# Mutating a minibinder against a NIPSNAP protein

The target is a NIPSNAP protein from Mycobacteriales.

Target sequence: MLGERAAVGPGRPGTVSRWAGTARRDRRGRAYRRWMDDVKVYVIDTVVTKPGRGKDFVDAYLRDYAPGARERGMVLERVVVSPPMWLTGESNTVTATWALDGAAGWWAMTWRGRGDEAVRRWWADAAKFVVERTRSTAAAVADIERLADV

Starting binder: SEEEEKNQKRLLKLMKKALAYSERVRGPEDPEVKRLKSIVDRFEDNLENVEAAKEFFDFANDV

Modelled complex:
């Protein structure tokens, strides 16, 4: 069984490709197997930075946290800053959203992170920029009822 | 209600898949896997155990 990458995506063996094509002459049937591997789990970091430290946190996050997170299977979808400017005397709120490949990708990431001293050290060191942080996990509303099936 | 029970059983199914994966990659005797198992067992014993459900997600967010 060959997992196949989407034409627009990287070439990782995912397992299943999706089609949105119109019917074609007898070359293929419909290949609409929506496998559970197209269900995403999101990890959302929300960080309130110390006054004036918003940019410093984001720079450190992207430099020192993100590469390891990618190696654990996390795909960074966006990082936003509120308000949309670097404040000099006030806190910024930074929200980073990562995607993981289903519940399996989420738990593979979880165990790799728990076994990685560098992850613990990153968050300990990052505290110098941070007033408070939370992490939440999420799924698309459409995926809630079938997340456990993947 | 019947809808609540269905949702609770869905969460339990997710927890059991996570535990099975954890046992495969770390082994059932790993102390943190045992802690995860305790969480899952408490939720299975009482599907209304909100604290066990919270502990499950906190376990995954501790990284």
């Amino acid at each position: 069984m060959l997992g196949e990458r989407a034409a627009v995506g990287p070439g990782r063996p995912g397992t299943v490709s999706r089609w949105a094509g119109t019917a074609r002459r007898d070359r293929r049937g419909r290949a609409y197997r929506r496998w559970m591997d197209d269900v995403k789990v999101y990890v959302i970091d929300t960080v309130v930075t110390k006054p004036g430290r918003g940019k410093d946190f984001v720079d450190a996050y992207l430099r020192d946290y993100a590469p390891g997170a990618r190696e654990r299977g996390m795909v960074l979808e966006r990082v936003v800053v509120s308000p949309p400017m670097w404040l000099t005397g006030e806190s910024n709120t930074v929200t980073a959203t990562w995607a993981l490949d289903g519940a399996a990708g989420w738990w593979a990431m979880t165990w790799r992170g728990r076994g990685d001293e560098a992850v613990r050290r990153w968050w300990a060191d990052a505290a110098k920029f941070v007033v408070e942080r939370t992490r939440s996990t999420a799924a698309a509303v459409a995926d809630i009822e079938r997340l456990a099936d993947v | 209600s019947e809808e609540e029970e269905k949702n609770q059983k869905r969460l339990l199914k997710l927890m059991k898949k996570a535990l099975a994966y954890s046992e495969r990659v770390r082994g059932p005797e790993d102390p943190e896997v045992k802690r995860l198992k305790s969480i899952v067992d408490r939720f299975e014993d009482n599907l209304e155990n909100v604290e066990a459900a919270k502990e499950f997600f906190d376990f995954a967010n501790d990284v």

Every structure and every effect on binding described here comes from computation, not experiment.

## Step 1: F59→H

Binder F59, in helix 3, rests against target W107, W111 and R114, and makes a backbone hydrogen bond with R114. Is the interaction likely to be reinforced by F59→H?

No, it is likely undermined severely, and the variant cannot be placed reliably on the target. Histidine's smaller, more polar ring probably makes a poor partner for the tryptophans. The starting design remains the running best.

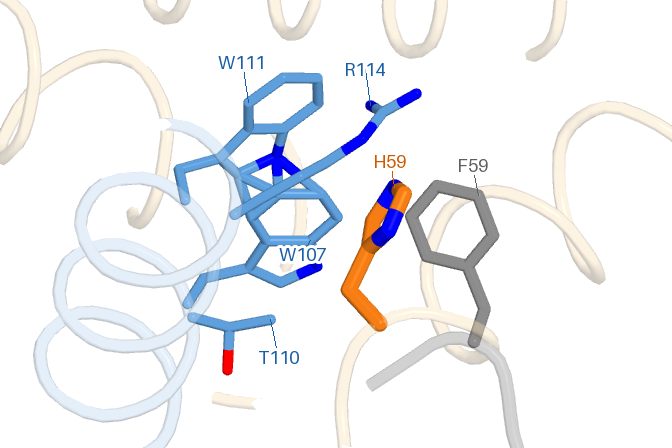
F59→H beside target W107, W111 and R114, with the old side chain gray, the new one orange and target residues blue. The close-ups each come from a single predicted structure, whose polar contacts are dashed; some don't hold up in repeat predictions, and the text doesn't count them.

## Step 2: K17→E/F57→P

In helix 1, binder K17 hydrogen-bonds to the backbone of target A148 and D149, while F57 in helix 3 touches target W106. What's the likely effect of K17→E/F57→P?

Likely a large loss in binding, with no trustworthy bound structure. Glutamate brings negative charge near D149, and proline removes a ring and tends to break helices. Either could be responsible.

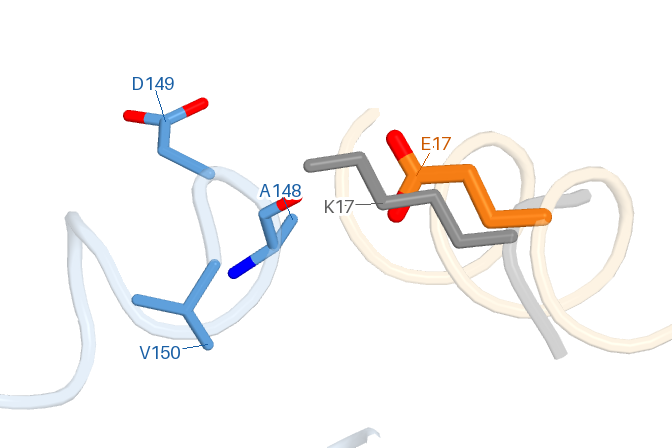
K17→E with target A148, D149 and V150.

## Step 3: R10→Y/V33→W

Binder R10 in helix 1 lies against target E145, and V33 in helix 2 against target W111. Does R10→Y/V33→W bind more tightly or more loosely than the running best?

Far more loosely, the prediction says, and its placement is uncertain. Losing a positive charge beside E145 may hurt, as may forcing tryptophan into a valine's space.

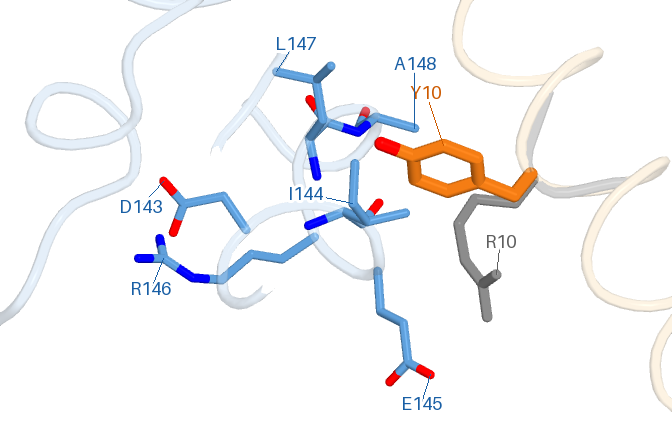
R10→Y with target residues D143 through A148.

## Step 4: L14→N

Binder L14, in helix 1, sits among target W106, L147 and A148. Can L14→N out-bind the running best?

No, it is predicted to tie, and is set aside. The binder repositions, leaving N14 grazing target W35 and M36, while binder R10 moves from target E145 to A148 and D149. The new arrangement may offset the lost hydrophobic contact, so asparagine need not suit leucine's old site.

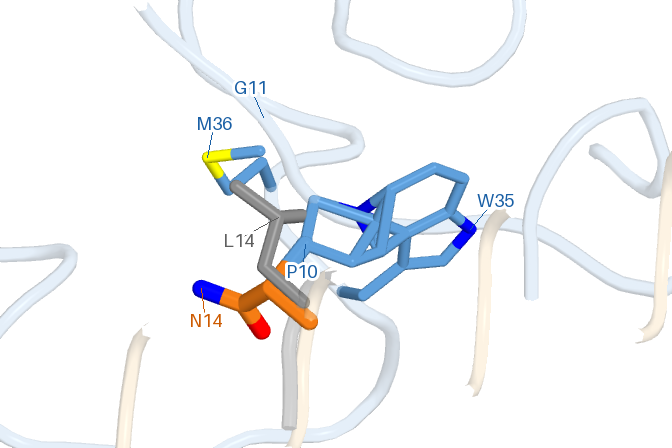
L14→N with target P10, G11, W35 and M36.

## Step 5: R26→M

Binder R26, in helix 1, leans on target W111. Were the binder to carry R26→M, how would it fare?

Likely on par with the running best, which stays. Methionine also reaches W111, suggesting that this contact needs no positive charge.

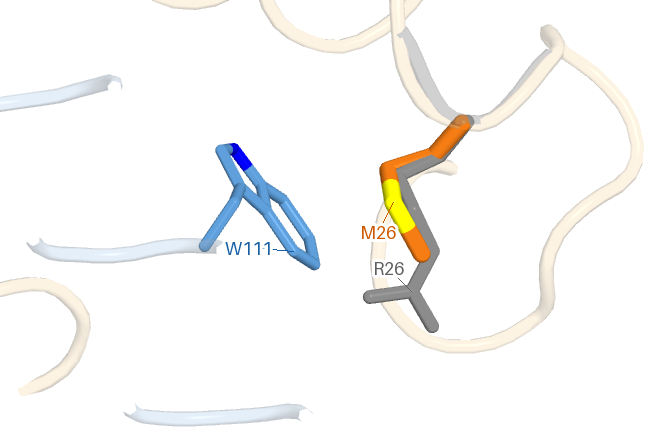
R26→M with target W111.

## Step 6: A18→G/A60→M

Binder A18 in helix 1 touches target W107, and A60 in helix 3 touches W106 and W107. Is the interaction likely to be reinforced by A18→G/A60→M?

Yes, likely reinforced, and this becomes the running best. M60 keeps both tryptophans and extends to target T110. G18 only brushes W107, which binder L14 now reaches. Methionine plausibly fills space that alanine left empty while glycine makes room, though their contributions cannot be separated.

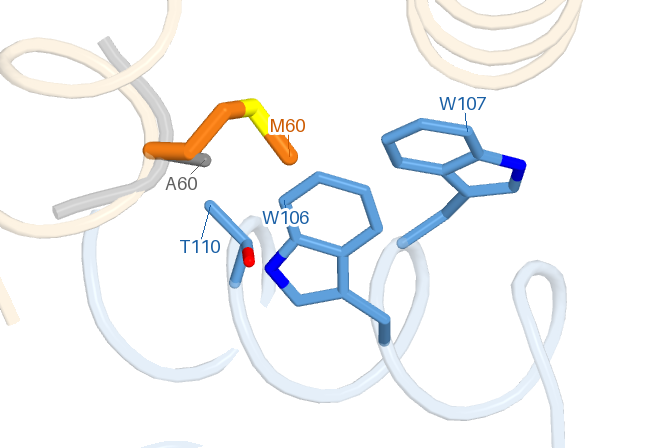
A60→M with target W106, W107 and T110.

## Step 7: K13→Q/V63→I

Binder K13 in helix 1 touches target A148 and forms a salt bridge with D149. The binder's terminal V63 lies along target M109, T110, G113 and R114, with backbone hydrogen bonds to Y65 and W123. What's the likely effect of K13→Q/V63→I?

Likely no real change, so neither is kept. Q13 trades the salt bridge for a hydrogen bond to A148's backbone. I63 covers the same patch without valine's backbone bonds. These exchanges may be minor or may cancel.

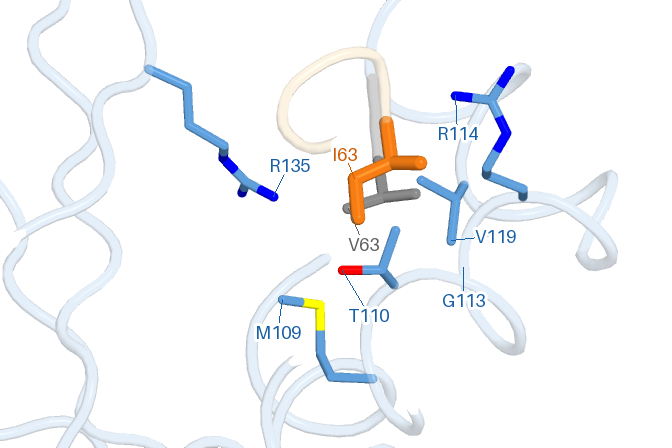
V63→I with target M109, T110, G113 and R114.

## Step 8: R10→M/F59→H

Binder R10 now hydrogen-bonds to the backbone of target E145, and F59 contacts target W111 and R114. Is R10→M/F59→H a tighter or looser binder than the running best?

A much looser one, by prediction. The binder shifts, M10 touches E145 without the hydrogen bond, and H59 retains only its backbone bond to R114. Since F59→H was damaging alone, it is the likelier cause.

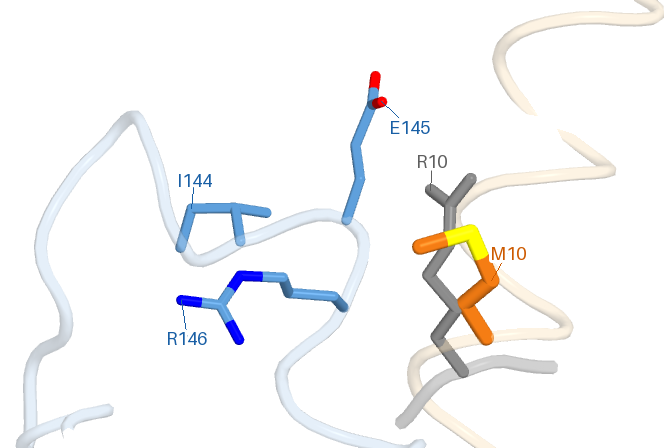
R10→M with target I144, E145 and R146.

## Step 9: L14→I/M60→L

Binder L14 meets target W106, W107, L147 and A148, while M60 meets W106, W107 and T110. Can L14→I/M60→L out-bind the running best?

No, it is predicted to fall far short. Both new residues keep the same partners, so the contacts explain little. Perhaps branching in the wrong place spoils a close fit against the tryptophans.

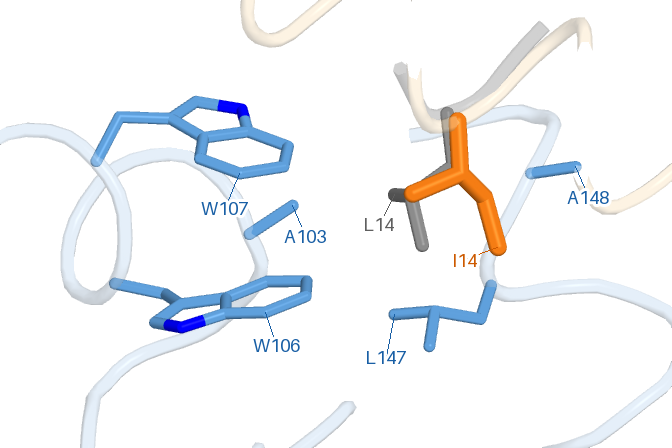
L14→I with target W106, W107, L147 and A148.

## Step 10: K17→H/S22→A

In helix 1, binder K17 hydrogen-bonds to the backbone of target A148, and S22 touches target W111. How would a binder carrying K17→H/S22→A fare?

Likely better, and both mutations join the running best. H17 hydrogen-bonds to target W107 and touches V150, A22 stays against W111, and binder R10 gains a salt bridge with target E145. Histidine may help secure W107, while alanine favors a helix and suits a nonpolar ring. Either could supply the gain.

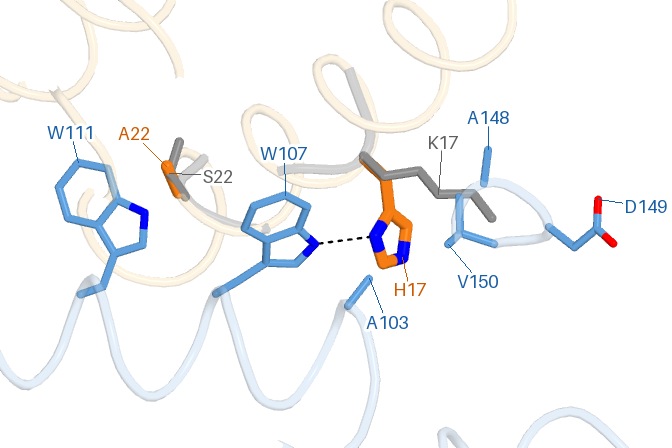
K17→H/S22→A with target W107, W111 and V150.

## Step 11: Y21→F/F56→M

Binder Y21 in helix 1 spans target W107, A108 and W111, and F56 in helix 3 also touches W107. Is the interaction likely to be reinforced by Y21→F/F56→M?

No, it is likely undermined badly. M56 still reaches W107, but F21 does not, and binder H17 loses its hydrogen bond there. Removing the hydroxyl, the ring or both seems to loosen the cluster around this tryptophan.

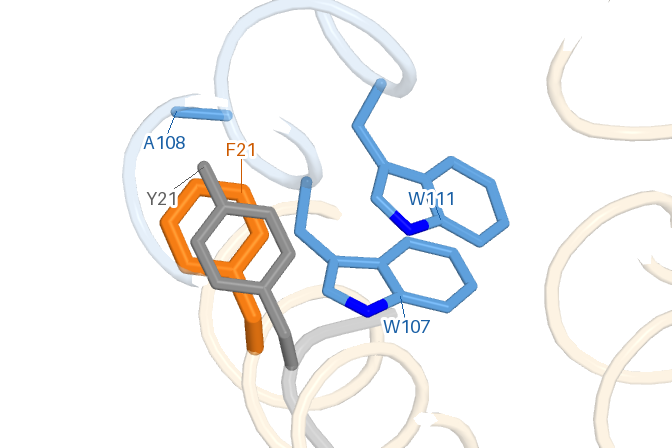
Y21→F with target W107, A108 and W111.

## Step 12: R10→E/R35→K

Binder R10 touches target A148 and forms a salt bridge with E145. R35, in helix 2, sits near the similarly charged target R114. What's the likely effect of R10→E/R35→K?

Likely a loss in binding. E10 only skims A148, and K35 makes no lasting contact. Reversing the charge that paired with E145 is the more plausible cause, though it is not isolated.

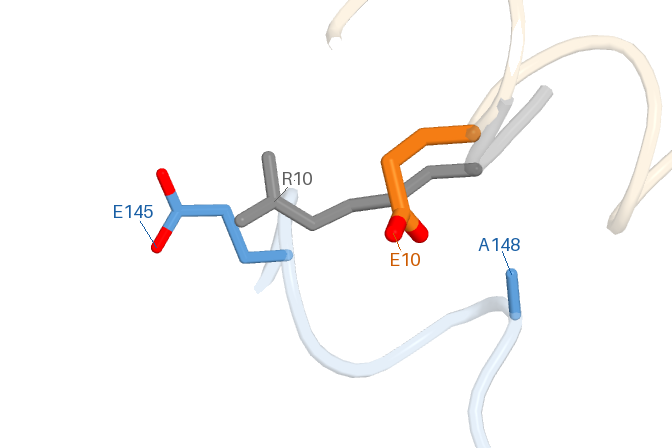
R10→E with target E145 and A148.

## Step 13: G18→W/F56→V

Binder G18 lies just within reach of target W107, and F56 rests on it. Would G18→W/F56→V hold the target more tightly or more loosely than the running best?

Far more loosely, as modelled, with no dependable bound arrangement. Tryptophan at 18 probably crowds W107, and valine at 56 may be too short to reach it.

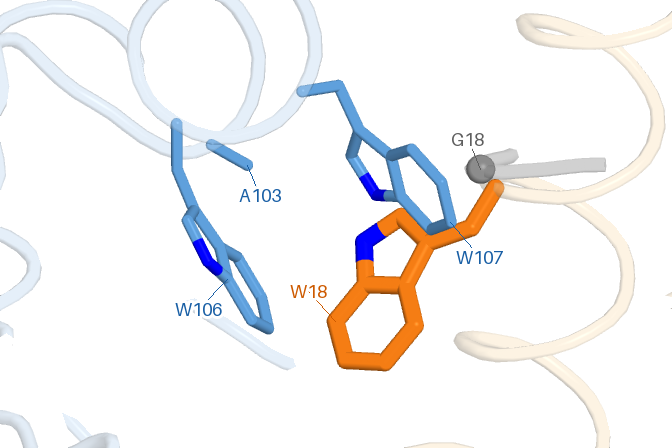
G18→W with target A103, W106 and W107.

## Step 14: G18→A/M60→A

Binder G18 borders target W107, and M60 contacts W106, W107 and T110. Can G18→A/M60→A, which restores both starting alanines, out-bind the running best?

No, it is expected to fall short. The binder shifts and A18 touches W107. A60 keeps T110 and gains a backbone hydrogen bond with target R135, but loses both tryptophans. This supports the value of G18 and M60 as a pair.

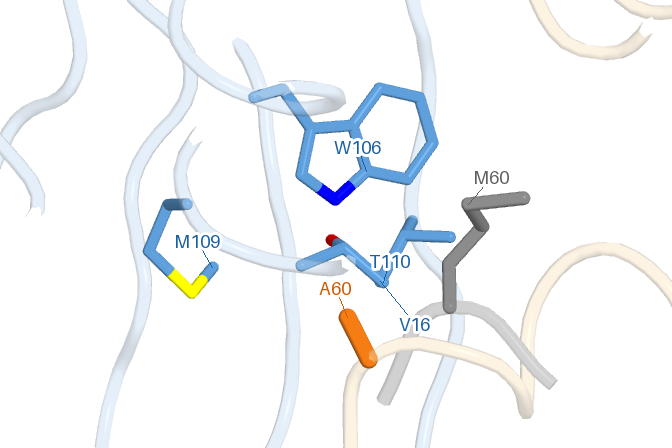
M60→A with target W106, M109 and T110.

## Step 15: G18→S/F57→Y

Binder G18 makes only glancing contact with target W107, while F57 lies against W106. With G18→S/F57→Y, how would the binder fare?

Likely worse than the running best. S18 meets W107 and Y57 adds target T137, but binder H17 loses its hydrogen bond to W107 and F56 moves over to W106. Even a small side chain at 18 may disturb its neighbors, although tyrosine could share the blame.

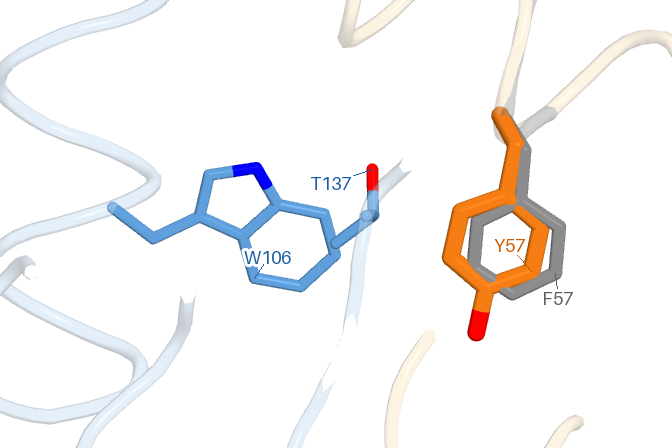
F57→Y with target W106 and T137.

## Step 16: V63→F

Binder V63 covers target M109, T110, G113 and R114, with a backbone hydrogen bond to W123. Is the interaction likely to be reinforced by V63→F?

Yes, likely reinforced, giving a new running best. F63 touches the same patch without the W123 bond, and binder N61 gains target S136. A broad, flat ring probably covers the surface around G113 more fully than valine, or the isoleucine tried alongside K13→Q.

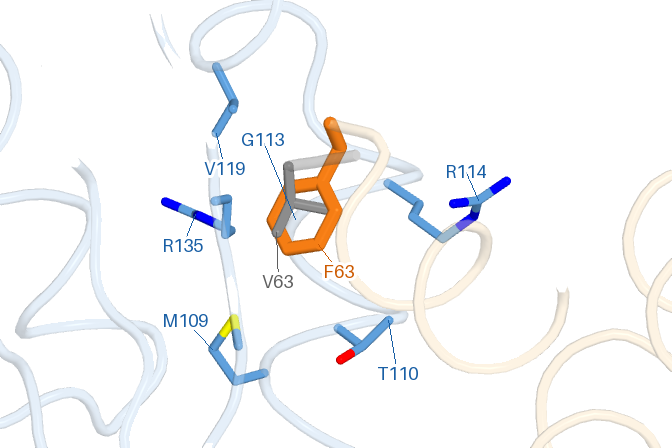
V63→F with target M109, T110, G113 and R114.

## Step 17: A22→L/E32→R

Binder A22 and, in helix 2, E32 both touch target W111, and E32 forms a salt bridge with R114. What's the likely effect of A22→L/E32→R?

Likely a steep loss in binding, and no convincing complex emerges. Arginine would repel R114 where glutamate attracted it, and leucine may crowd W111.

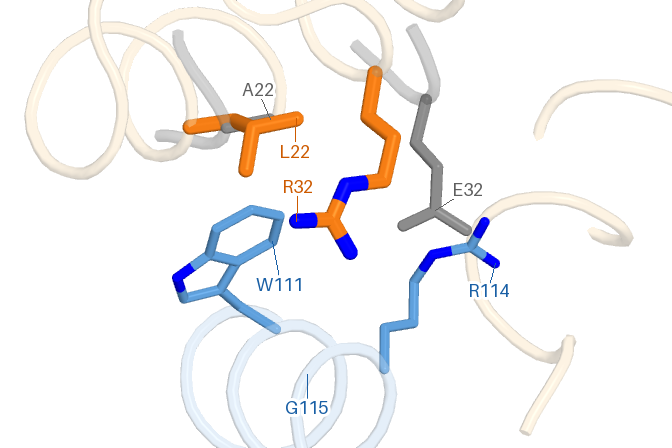
A22→L/E32→R with target W111, R114 and G115.

## Step 18: F59→S

Binder F59 lies against target W111 and R114, with a backbone hydrogen bond to R114. Does F59→S make binding tighter or looser than in the running best?

Much looser, according to the prediction. S59 keeps the backbone bond but loses the side-chain packing. Together with the histidine result, this suggests that the position needs a large, nonpolar side chain.

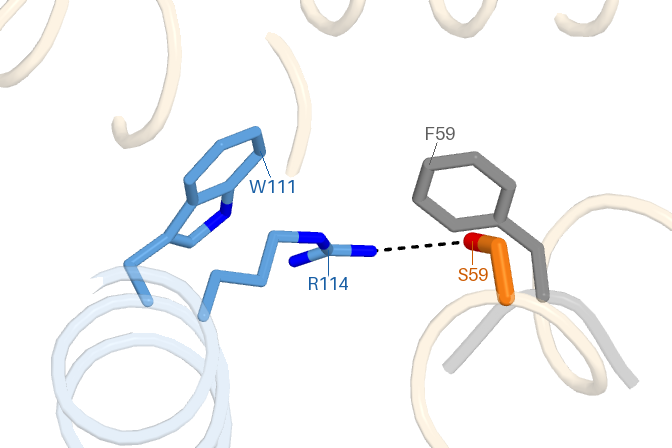
F59→S with target W111 and R114.

## The resulting design

The best design overall carries K17→H/A18→G/S22→A/A60→M/V63→F and is predicted to bind far better than the start, with a confidently modelled interface.

Final binder: SEEEEKNQKRLLKLMKHGLAYAERVRGPEDPEVKRLKSIVDRFEDNLENVEAAKEFFDFMNDF

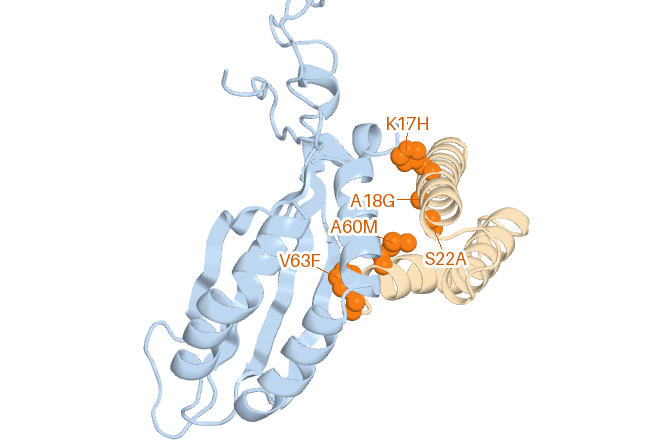
The final complex, with the target pale blue, the binder pale orange and side chains that differ from the start as orange spheres.

## What this target wants

The predictions favor a close, largely nonpolar fit around target W106, W107 and W111, extending to R114. The clearest evidence, from single mutations, is for phenylalanine at binder position 59, against W111 and R114, and at 63, over M109, T110, G113 and R114.

Paired mutations give less certain support to the other binder positions. They favor flexible methionine at 60 together with glycine at 18, a hydrogen-bonding histidine at 17 with small alanine at 22, and keeping the rings of Y21, F56 and F57 against the tryptophans. At the edges, they favor binder R10 opposite target E145 and binder E32 opposite target R114. Binder position 26 accepts either arginine or methionine.

The predictions argue against polar replacements at binder position 59 and, more tentatively, against bulk at 18, 22 or 33, proline in helix 3, and charge reversals at 10, 17 or 32. Even conservative swaps near the tryptophans, such as L14→I/M60→L, can sharply weaken predicted binding.